# Minibinder variants against TsaE

The target is the bacterial tRNA threonylcarbamoyladenosine biosynthesis protein TsaE.

Target sequence: MEFTSRAEQDTIALAQKLSGALRAPAQNRAIIILLSGTLGMGKSVFARALIRALCNNETMDVPSPTYTLVQQYEADDITLRHFDLYRLEDPEEVYELGWEEALSEGISLIEWPERLGDDLHTPHLHITITSQDENTRKLTMTAAGDLYTDLLGLLAA

Starting binder sequence: SPPGSRLIGVVAGPYVPEVREAVERAREAFRDYFERIEAEPVDGEKFVIRFRVRRDAAPEEASERADELLEELDRIHERLERERR

Here is the predicted structure of the unmutated complex.
């Protein structure tokens, strides 16, 4: 499924719409979102907008650190985990970052998911942001599992 | 709001006395940002640093302080590796 973003505001609006679709299922199961991009542009905008929307705080500070690999937030009864795995050297290190908890509950947004090695074996939503032209981005969403297939159906409606 | 935010980093290298001393200095120097800094050795080759950010601390500044410590720990290990030749 593909979405077109012609300005930063379109990327923010899509993240906000996804946030609304995630709240109910996040009460009962872990939500895994992989975020990839060929240029890195727009990933930070999407990630920040999603975290702000889930925390219901559109002005909150969402840091972009160089060395830390995980930032964890509490949004009401839901734990949010923002993984930036760029510096991950060995995929097994992810278990020291609270990965087992992330697979069991809460919402996890994972940048640089390829650093996890071969395959993520859990259901997930994969969002890839690519440049369409100078001012336009394409967001491609791929579902792995029935939950995420249903979520994409809601986003298309 | 996200009270009690956590930051986690992994440091390549052993948890030797000079590294432990740097962590202890950071606990005092960064007390306004973190209610807790925990270092947990995983094996002889790496350890994990976990930061509990104070509710009233600015998250961007706390993140910068965490990066400063993690970068310093890397520099300590790089120096120790050079000194072993």
């Amino acid at each position: 499924m593909e979405f077109t973003s012609r300005a930063e505001q379109d990327t923010i609006a899509l993240a906000q719409k996804l946030s609304g679709a995630l709240r109910a299922p996040a009460q009962n199961r872990a939500i895994i979102i992989l975020l990839s991009g060929t240029l890195g542009m727009g990933k930070s905008v999407f990630a920040r907008a999603l975290i702000r929307a889930l925390c219901n705080n559109e002005t909150m500070d969402v840091p972009s650190p160089t060395y830390t690999l995980v930032q964890q937030y509490e949004a009401d009864d839901i734990t949010l985990r923002h993984f930036d795995l760029y510096r991950l050297e060995d995929p097994e290190e992810v278990y020291e970052l609270g990965w087992e908890e992330a697979l069991s509950e809460g919402i996890s947004l994972i940048e640089w998911p390829e650093r996890l090695g071969d395959d993520l074996h859990t259901p997930h939503l994969h969002i890839t942001i690519t440049s369409q032209d100078e001012n336009t981005r394409k967001l491609t969403m791929t579902a792995a599992g029935d939950l995420y297939t249903d979520l994409l159906g809601l986003l298309a409606a | 709001s996200p009270p009690g935010s956590r930051l986690i980093g992994v440091v390549a290298g052993p948890y030797v006395p000079e590294v432990r001393e740097a962590v202890e200095r950071a606990r005092e120097a960064f007390r306004d940002y973190f209610e807790r800094i925990e270092a947990e050795p995983v094996d002889g080759e790496k350890f994990v640093i976990r930061f509990r950010v104070r509710r009233d601390a600015a998250p961007e500044e706390a993140s910068e302080r965490a990066d400063e410590l993690l970068e310093e720990l890397d520099r300590i290990h790089e120096r120790l590796e050079r000194e072993r030749r």

All structures here are computed, and every effect on binding is an estimate drawn from them that no experiment has checked.

## The second helix and the end of the first strand

Q: Glu71, on the binder's second helix, rests against target Tyr67. What does reversing its charge with E71K do?

A: Predicted binding is essentially unchanged. Lysine lies against the same ring, which suggests that this contact depends little on charge. The starting design remains the incumbent, the best design so far and the one on which each variant is built.

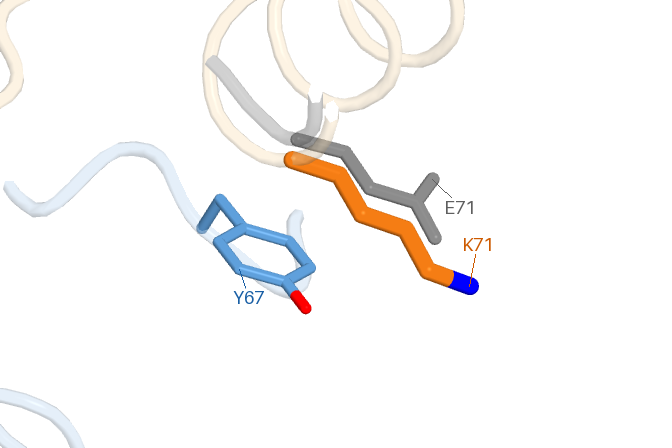
E71K is shown beside target Tyr67, with the old side chain in gray, the new one in orange and the target in blue. Only one of the repeated predictions is pictured each time, with dashes for its possible hydrogen bonds; the description keeps to bonds found in a majority of the models.

Q: Binder Ala12, on the first strand, has no consistent contact with the target, while Leu70 on the second helix touches target Tyr67 and Thr68. How does A12H+L70F fare?

A: This variant is expected to be a much stronger binder and becomes the incumbent. His12 lies against target Glu89 and Glu93 and hydrogen-bonds to both, while Phe70 touches Tyr67. Binder Pro59 also reaches target Pro63, though binder Asp67 loses its hydrogen bond to the backbone of target Thr68. A hydrogen-bond donor plausibly suits the acidic patch, as an aromatic ring suits the tyrosine, but neither edit can be credited alone.

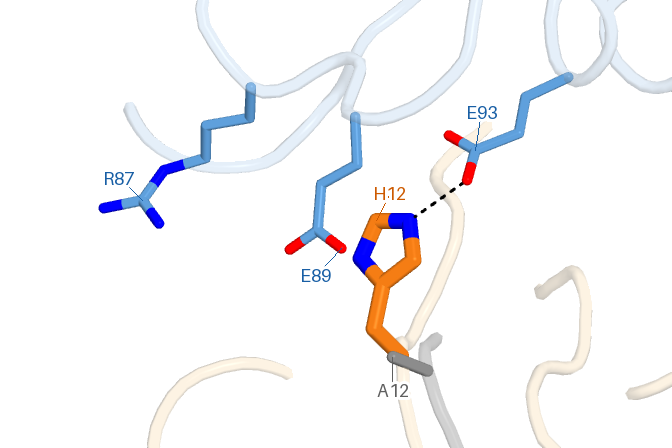
A12H is shown with target Arg87, Glu89 and Glu93.

Q: What if H12F replaces the binder histidine that bonds to target Glu89 and Glu93?

A: Predicted binding is greatly reduced, and the binder can no longer be placed reliably on the target. Phenylalanine keeps a ring but cannot donate hydrogen bonds to the glutamates, so the polar nitrogens of histidine probably matter. His12 stays.

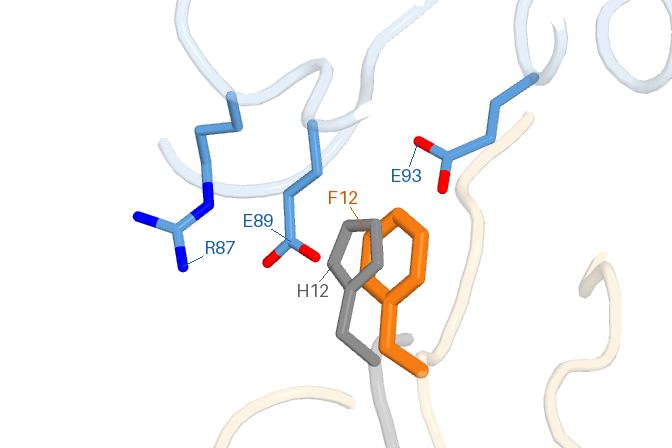
H12F appears alongside target Arg87, Glu89 and Glu93.

## The middle of the second helix

Q: Binder Asp67 sits against the target loop of Pro65, Thr66 and Tyr67, hydrogen-bonding to the backbone of Thr66 and Tyr67. What follows from D67A?

A: The modelled interface deteriorates sharply, and the edit is dropped. Alanine touches only Tyr67, and the hydrogen bonds disappear. Binder Ile8 also loses side-chain contact with target Val70, while binder Glu60 meets target Asp61. The aspartate probably anchors the helix by accepting hydrogen bonds from the loop's backbone NH groups, which a methyl group cannot do.

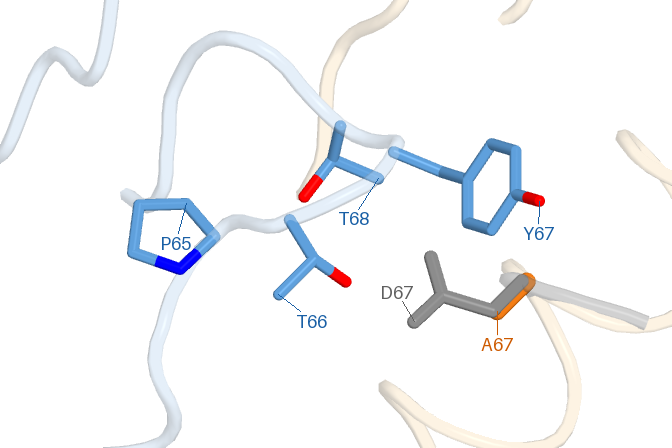
D67A is shown at the target loop from Pro65 to Thr68.

Q: Binder Val10, on the first strand, touches target Leu69, and binder Asp67 holds the target loop. How does V10S+D67L compare?

A: Predicted affinity is far lower, with no dependable bound arrangement to inspect, so the incumbent stands. Serine would give up a nonpolar contact, and leucine, though close to aspartate in shape, cannot accept its hydrogen bonds. Either edit or both could be responsible.

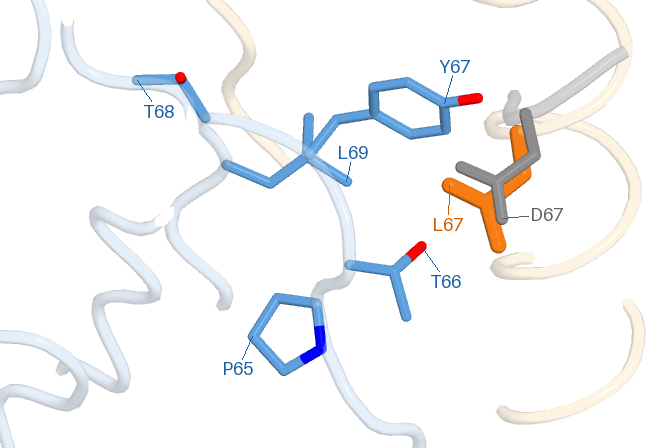
D67L is shown with target residues Pro65 through Leu69.

Q: Pro3, in a loop near the binder's N-terminus, touches target Glu74. What happens when P3K+D67V changes both it and the aspartate bonded to target Thr66 and Tyr67?

A: A much weaker binder is expected, and neither edit is kept. Lys3 only grazes Glu74, and Val67 touches Tyr67 without bonding to the loop. Binder Ile8 loses its backbone bond to target Leu69 and its packing against target Val70, although binder Val10 and Glu60 gain contact with target Leu97 and Asp61, respectively. Given D67A, removing the aspartate could be explanation enough, but the share due to P3K is unknown.

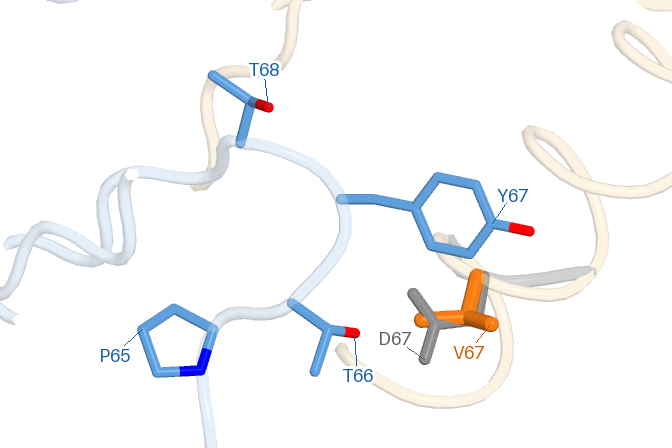
D67V appears with target Pro65, Thr66, Tyr67 and Thr68.

Q: One helical turn from Asp67, binder Ser63 lies against target Pro63. What does the longer side chain of S63Q do?

A: Predicted binding is reduced, so serine stays. Gln63 keeps the proline contact and adds hydrogen bonds to target Thr68 and Gln71. However, binder Asp67 loses contact with target Pro65 and its bonds to the loop backbone, bonding instead to the side chain of target Thr66. The glutamine's new bonds seem to come at the cost of more valuable ones.

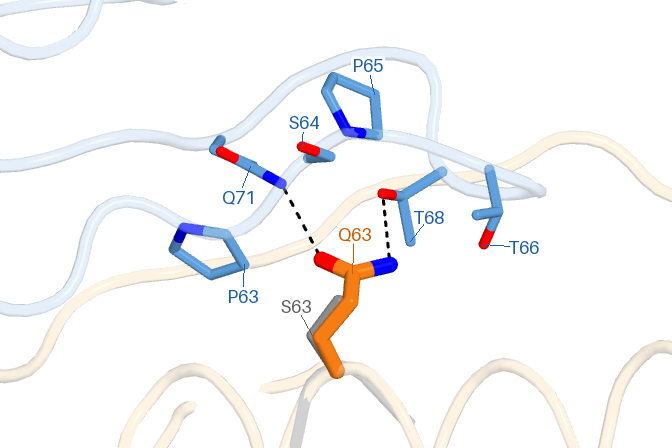
S63Q is shown among target Pro63, Ser64, Pro65, Thr66, Thr68 and Gln71.

Q: D67T puts a small polar residue where the binder's aspartate bonds to the backbone of target Thr66 and Tyr67. What is the result?

A: Predicted affinity is much lower, and Asp67 is retained. Threonine touches only Tyr67, while binder Glu60 gains contact with target Asp61, much as with alanine. Polarity alone appears insufficient: the loop probably needs the reach and charge of the carboxylate.

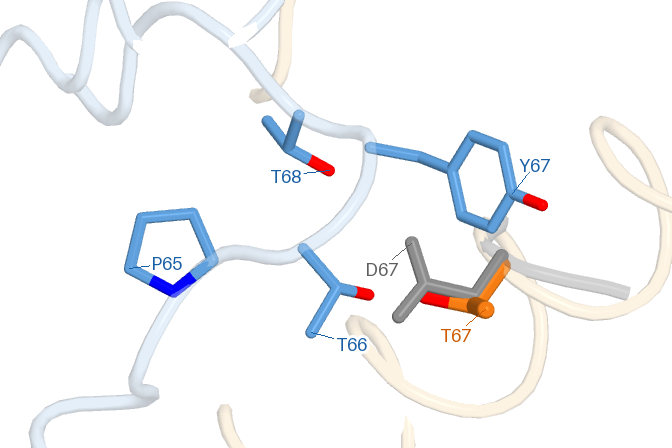
D67T is drawn beside target residues Pro65 through Thr68.

## The binder's sheet and N-terminal loop

Q: Leu7, on the binder's first strand, contacts target Thr68 and Gln71. What is the effect of L7V?

A: The variant is expected to be a weaker binder and is set aside. Valine still meets Thr68 but no longer Gln71, presumably because it is too short to span both.

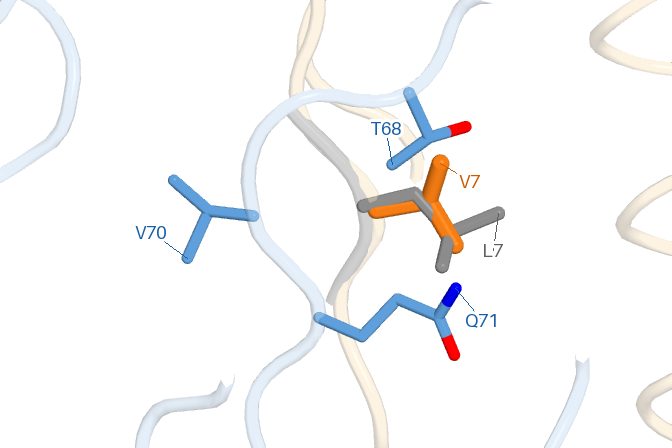
L7V is shown with target Thr68, Val70 and Gln71.

Q: How does P3N, made alone, affect the binder loop where proline touches target Glu74?

A: Predicted affinity is about the same, and the incumbent keeps Pro3. Asparagine makes only glancing contact with target Asn57 and Met60. The proline's contact with Glu74 thus seems to contribute little in this design.

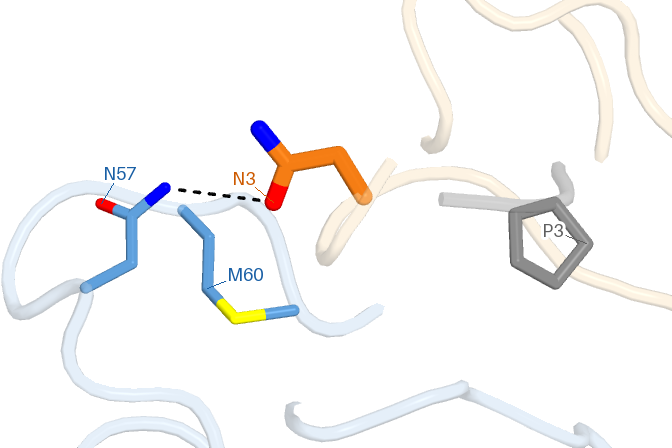
P3N is shown near target Asn57 and Met60, with the old binder superimposed on the new pose.

Q: Val48, on the binder's third strand, rests against Glu96 in a target helix. What comes of placing a positive charge there with V48R?

A: The modelled interface deteriorates greatly, and Val48 stays. Arginine does form a salt bridge with Glu96, but its neighbours lose contacts: binder Val10 with target Leu69, binder Lys46 with target Glu93, and binder Arg50 with the Glu96 backbone. The long side chain probably crowds a closely fitted surface, costing more than the charge pair returns.

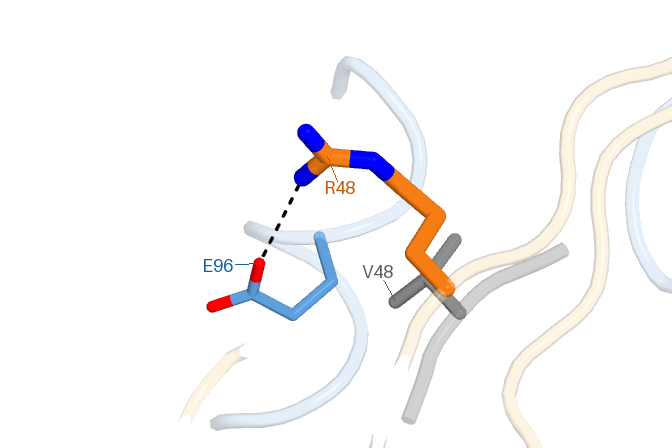
V48R is shown next to target Glu96.

Q: Binder Val10 touches target Leu69. What does adding one carbon with V10I do?

A: Predicted binding is improved, and this variant becomes the incumbent. Ile10 keeps Leu69 and also reaches Glu93 and Leu97 on the target helix. It likely fills more of the space between the target's strand and helix.

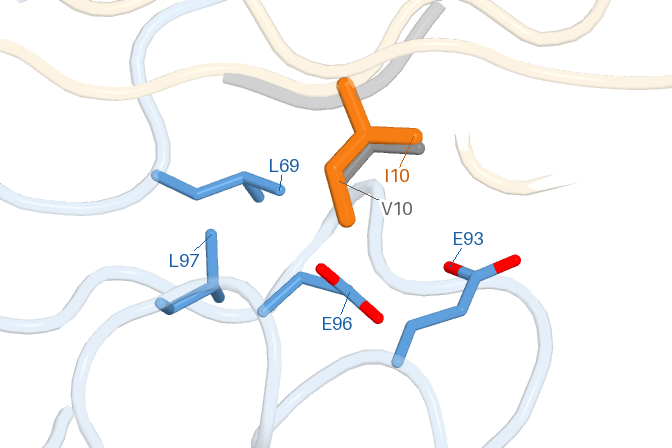
V10I appears among target Leu69, Glu93, Glu96 and Leu97.

Q: With binder Ile10 touching target Leu69, Glu93 and Leu97, what happens when I10L moves the side chain's branch point?

A: Predicted binding is roughly unchanged, so Ile10 remains. Leucine touches only Glu93, binder Lys46 loses a salt bridge to that glutamate, and binder Val48 loses contact with target Glu96. These losses do not explain the level result. Nonpolar bulk slightly greater than valine's may matter more here than the exact contacts.

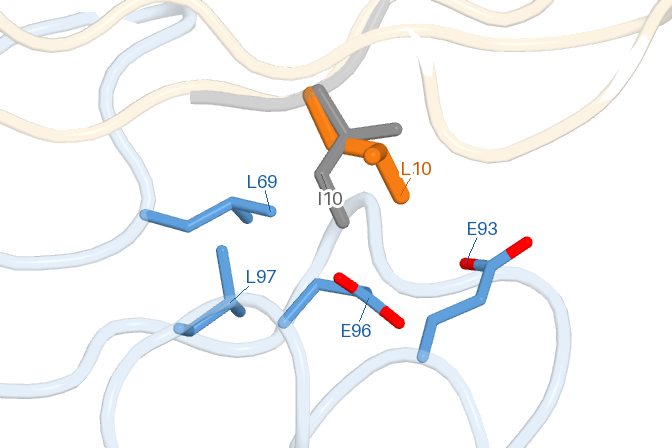
I10L is drawn with target Leu69, Glu93, Glu96 and Leu97.

Q: Ser5, early in the binder's first strand, only brushes target Gln72 and Tyr73. How does S5L fare?

A: Predicted affinity is much higher, making this the new incumbent. Leu5 settles against Tyr73, and binder Pro3 trades target Glu74 for Cys55, Met60 and Tyr73, although binder Asp67 loses contact with target Pro65. Leucine probably covers the tyrosine ring better than serine and helps seat the binder's N-terminus on this largely nonpolar patch.

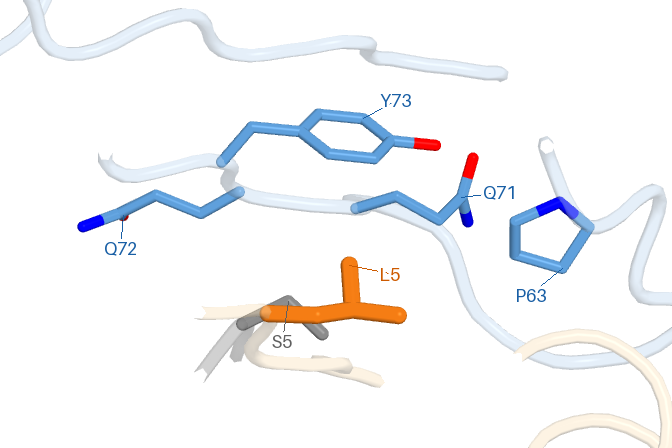
S5L is shown with target Pro63, Gln71, Gln72 and Tyr73.

## The paired strands and the helix beside target Tyr67

Q: Binder Gly4 pairs backbone to backbone with target Glu74, and binder Phe70 now touches target Tyr67 and Thr68. What does enlarging both with G4Y+F70W do?

A: The modelled interface is about as good as before, and neither edit is carried forward. Tyr4 and Trp70 keep the same partners, while binder Leu5 gains contact with target Pro63 and binder Glu71 hydrogen-bonds to target Tyr67. The larger rings seem to be accommodated without finding any new surface to hold.

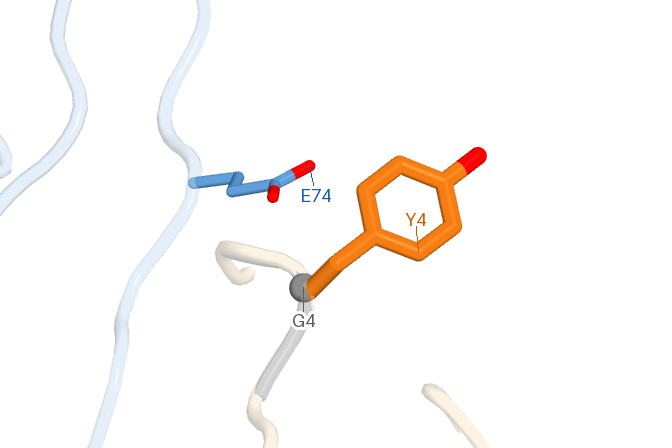
G4Y is shown beside target Glu74.

Q: Binder Leu5 lies against target Tyr73, and binder His12 bonds to target Glu89 and Glu93. What is the outcome of L5A+H12A?

A: This variant is expected to be a far weaker binder, so the incumbent holds. Ala5 still touches Tyr73, but binder Pro3 slips from target Cys55, Met60 and Tyr73 back to Glu74. Ala12 makes no hydrogen bonds to the glutamates and scarcely reaches Glu89, while binder Asp67 regains target Pro65. Both ends of the strand probably loosen, though the cost cannot be divided between the edits.

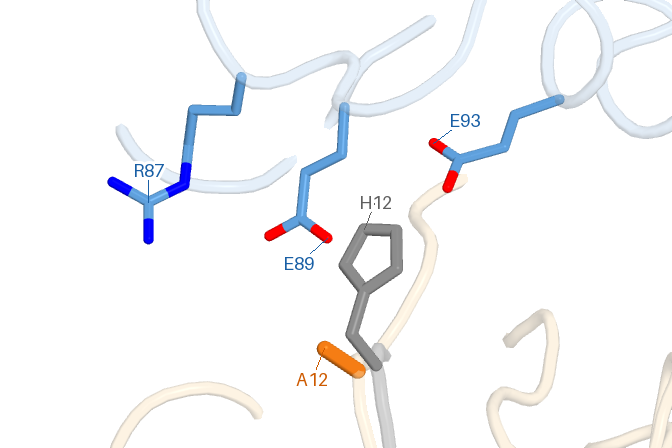
H12A appears with target Arg87, Glu89 and Glu93.

Q: Binder Arg6 pairs through its backbone with target Gln72, and binder Glu71 touches target Tyr67. What does R6S+E71K change?

A: Predicted affinity stays about level, and the incumbent is kept. Ser6 makes the same backbone pairing, and Lys71 still meets Tyr67. Strand pairing uses main-chain atoms, which likely explains why the arginine side chain can be spared.

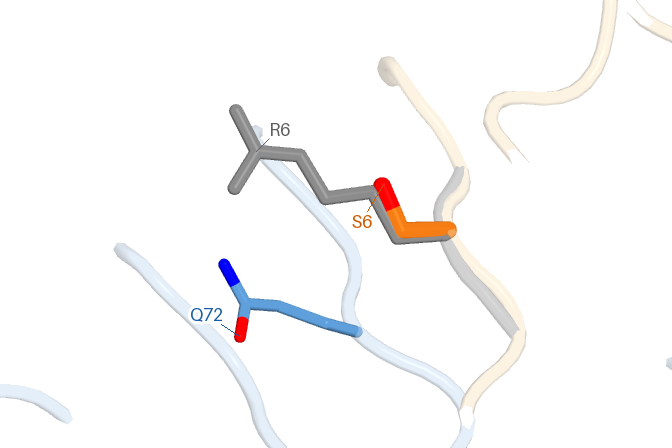
R6S is shown next to target Gln72.

## The whole interface

The best design of the series carries S5L+V10I+A12H+L70F. It is expected to be a much stronger binder than the start, and its interface is modelled with confidence.

Final binder sequence: SPPGLRLIGIVHGPYVPEVREAVERAREAFRDYFERIEAEPVDGEKFVIRFRVRRDAAPEEASERADELFEELDRIHERLERERR

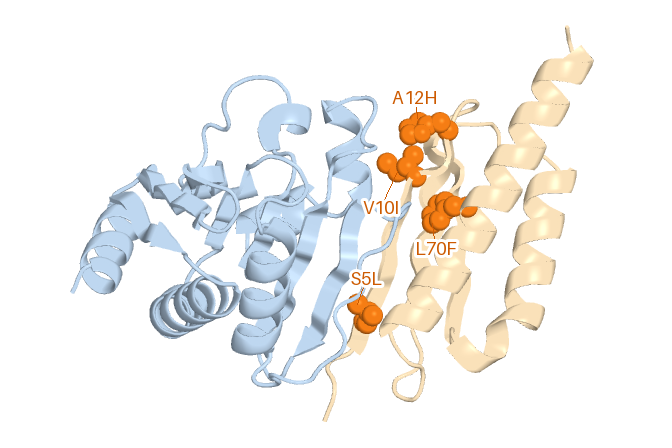
The final complex is shown with the target in pale blue, the binder in pale orange and the side chains that differ from the start as orange spheres.

The predictions favor a binder whose first strand pairs with the target strand from Leu69 to Glu74, through the backbone of binder positions 4, 6 and 8. Along it they favor nonpolar side chains with enough reach: leucine at 5 against target Tyr73, leucine at 7 across target Thr68 and Gln71, and isoleucine or leucine at 10 beside the target helix. At position 12 they favor histidine, able to hydrogen-bond to target Glu89 and Glu93.

On the binder's second helix, the clearest preference is for Asp67, bonded to the backbone of target Thr66 and Tyr67. An aromatic residue at binder position 70 fits beside that tyrosine, although its separate benefit is not established, and positions 4, 6 and 71 appear tolerant of the edits tried.

The predictions argue against replacing binder Asp67, shortening Leu7, putting phenylalanine at 12, or trimming positions 5 and 12 together. They also favor keeping binder Val48 and Ser63 compact, since the longer side chains tried there gain a salt bridge or hydrogen bonds while disturbing the contacts around them.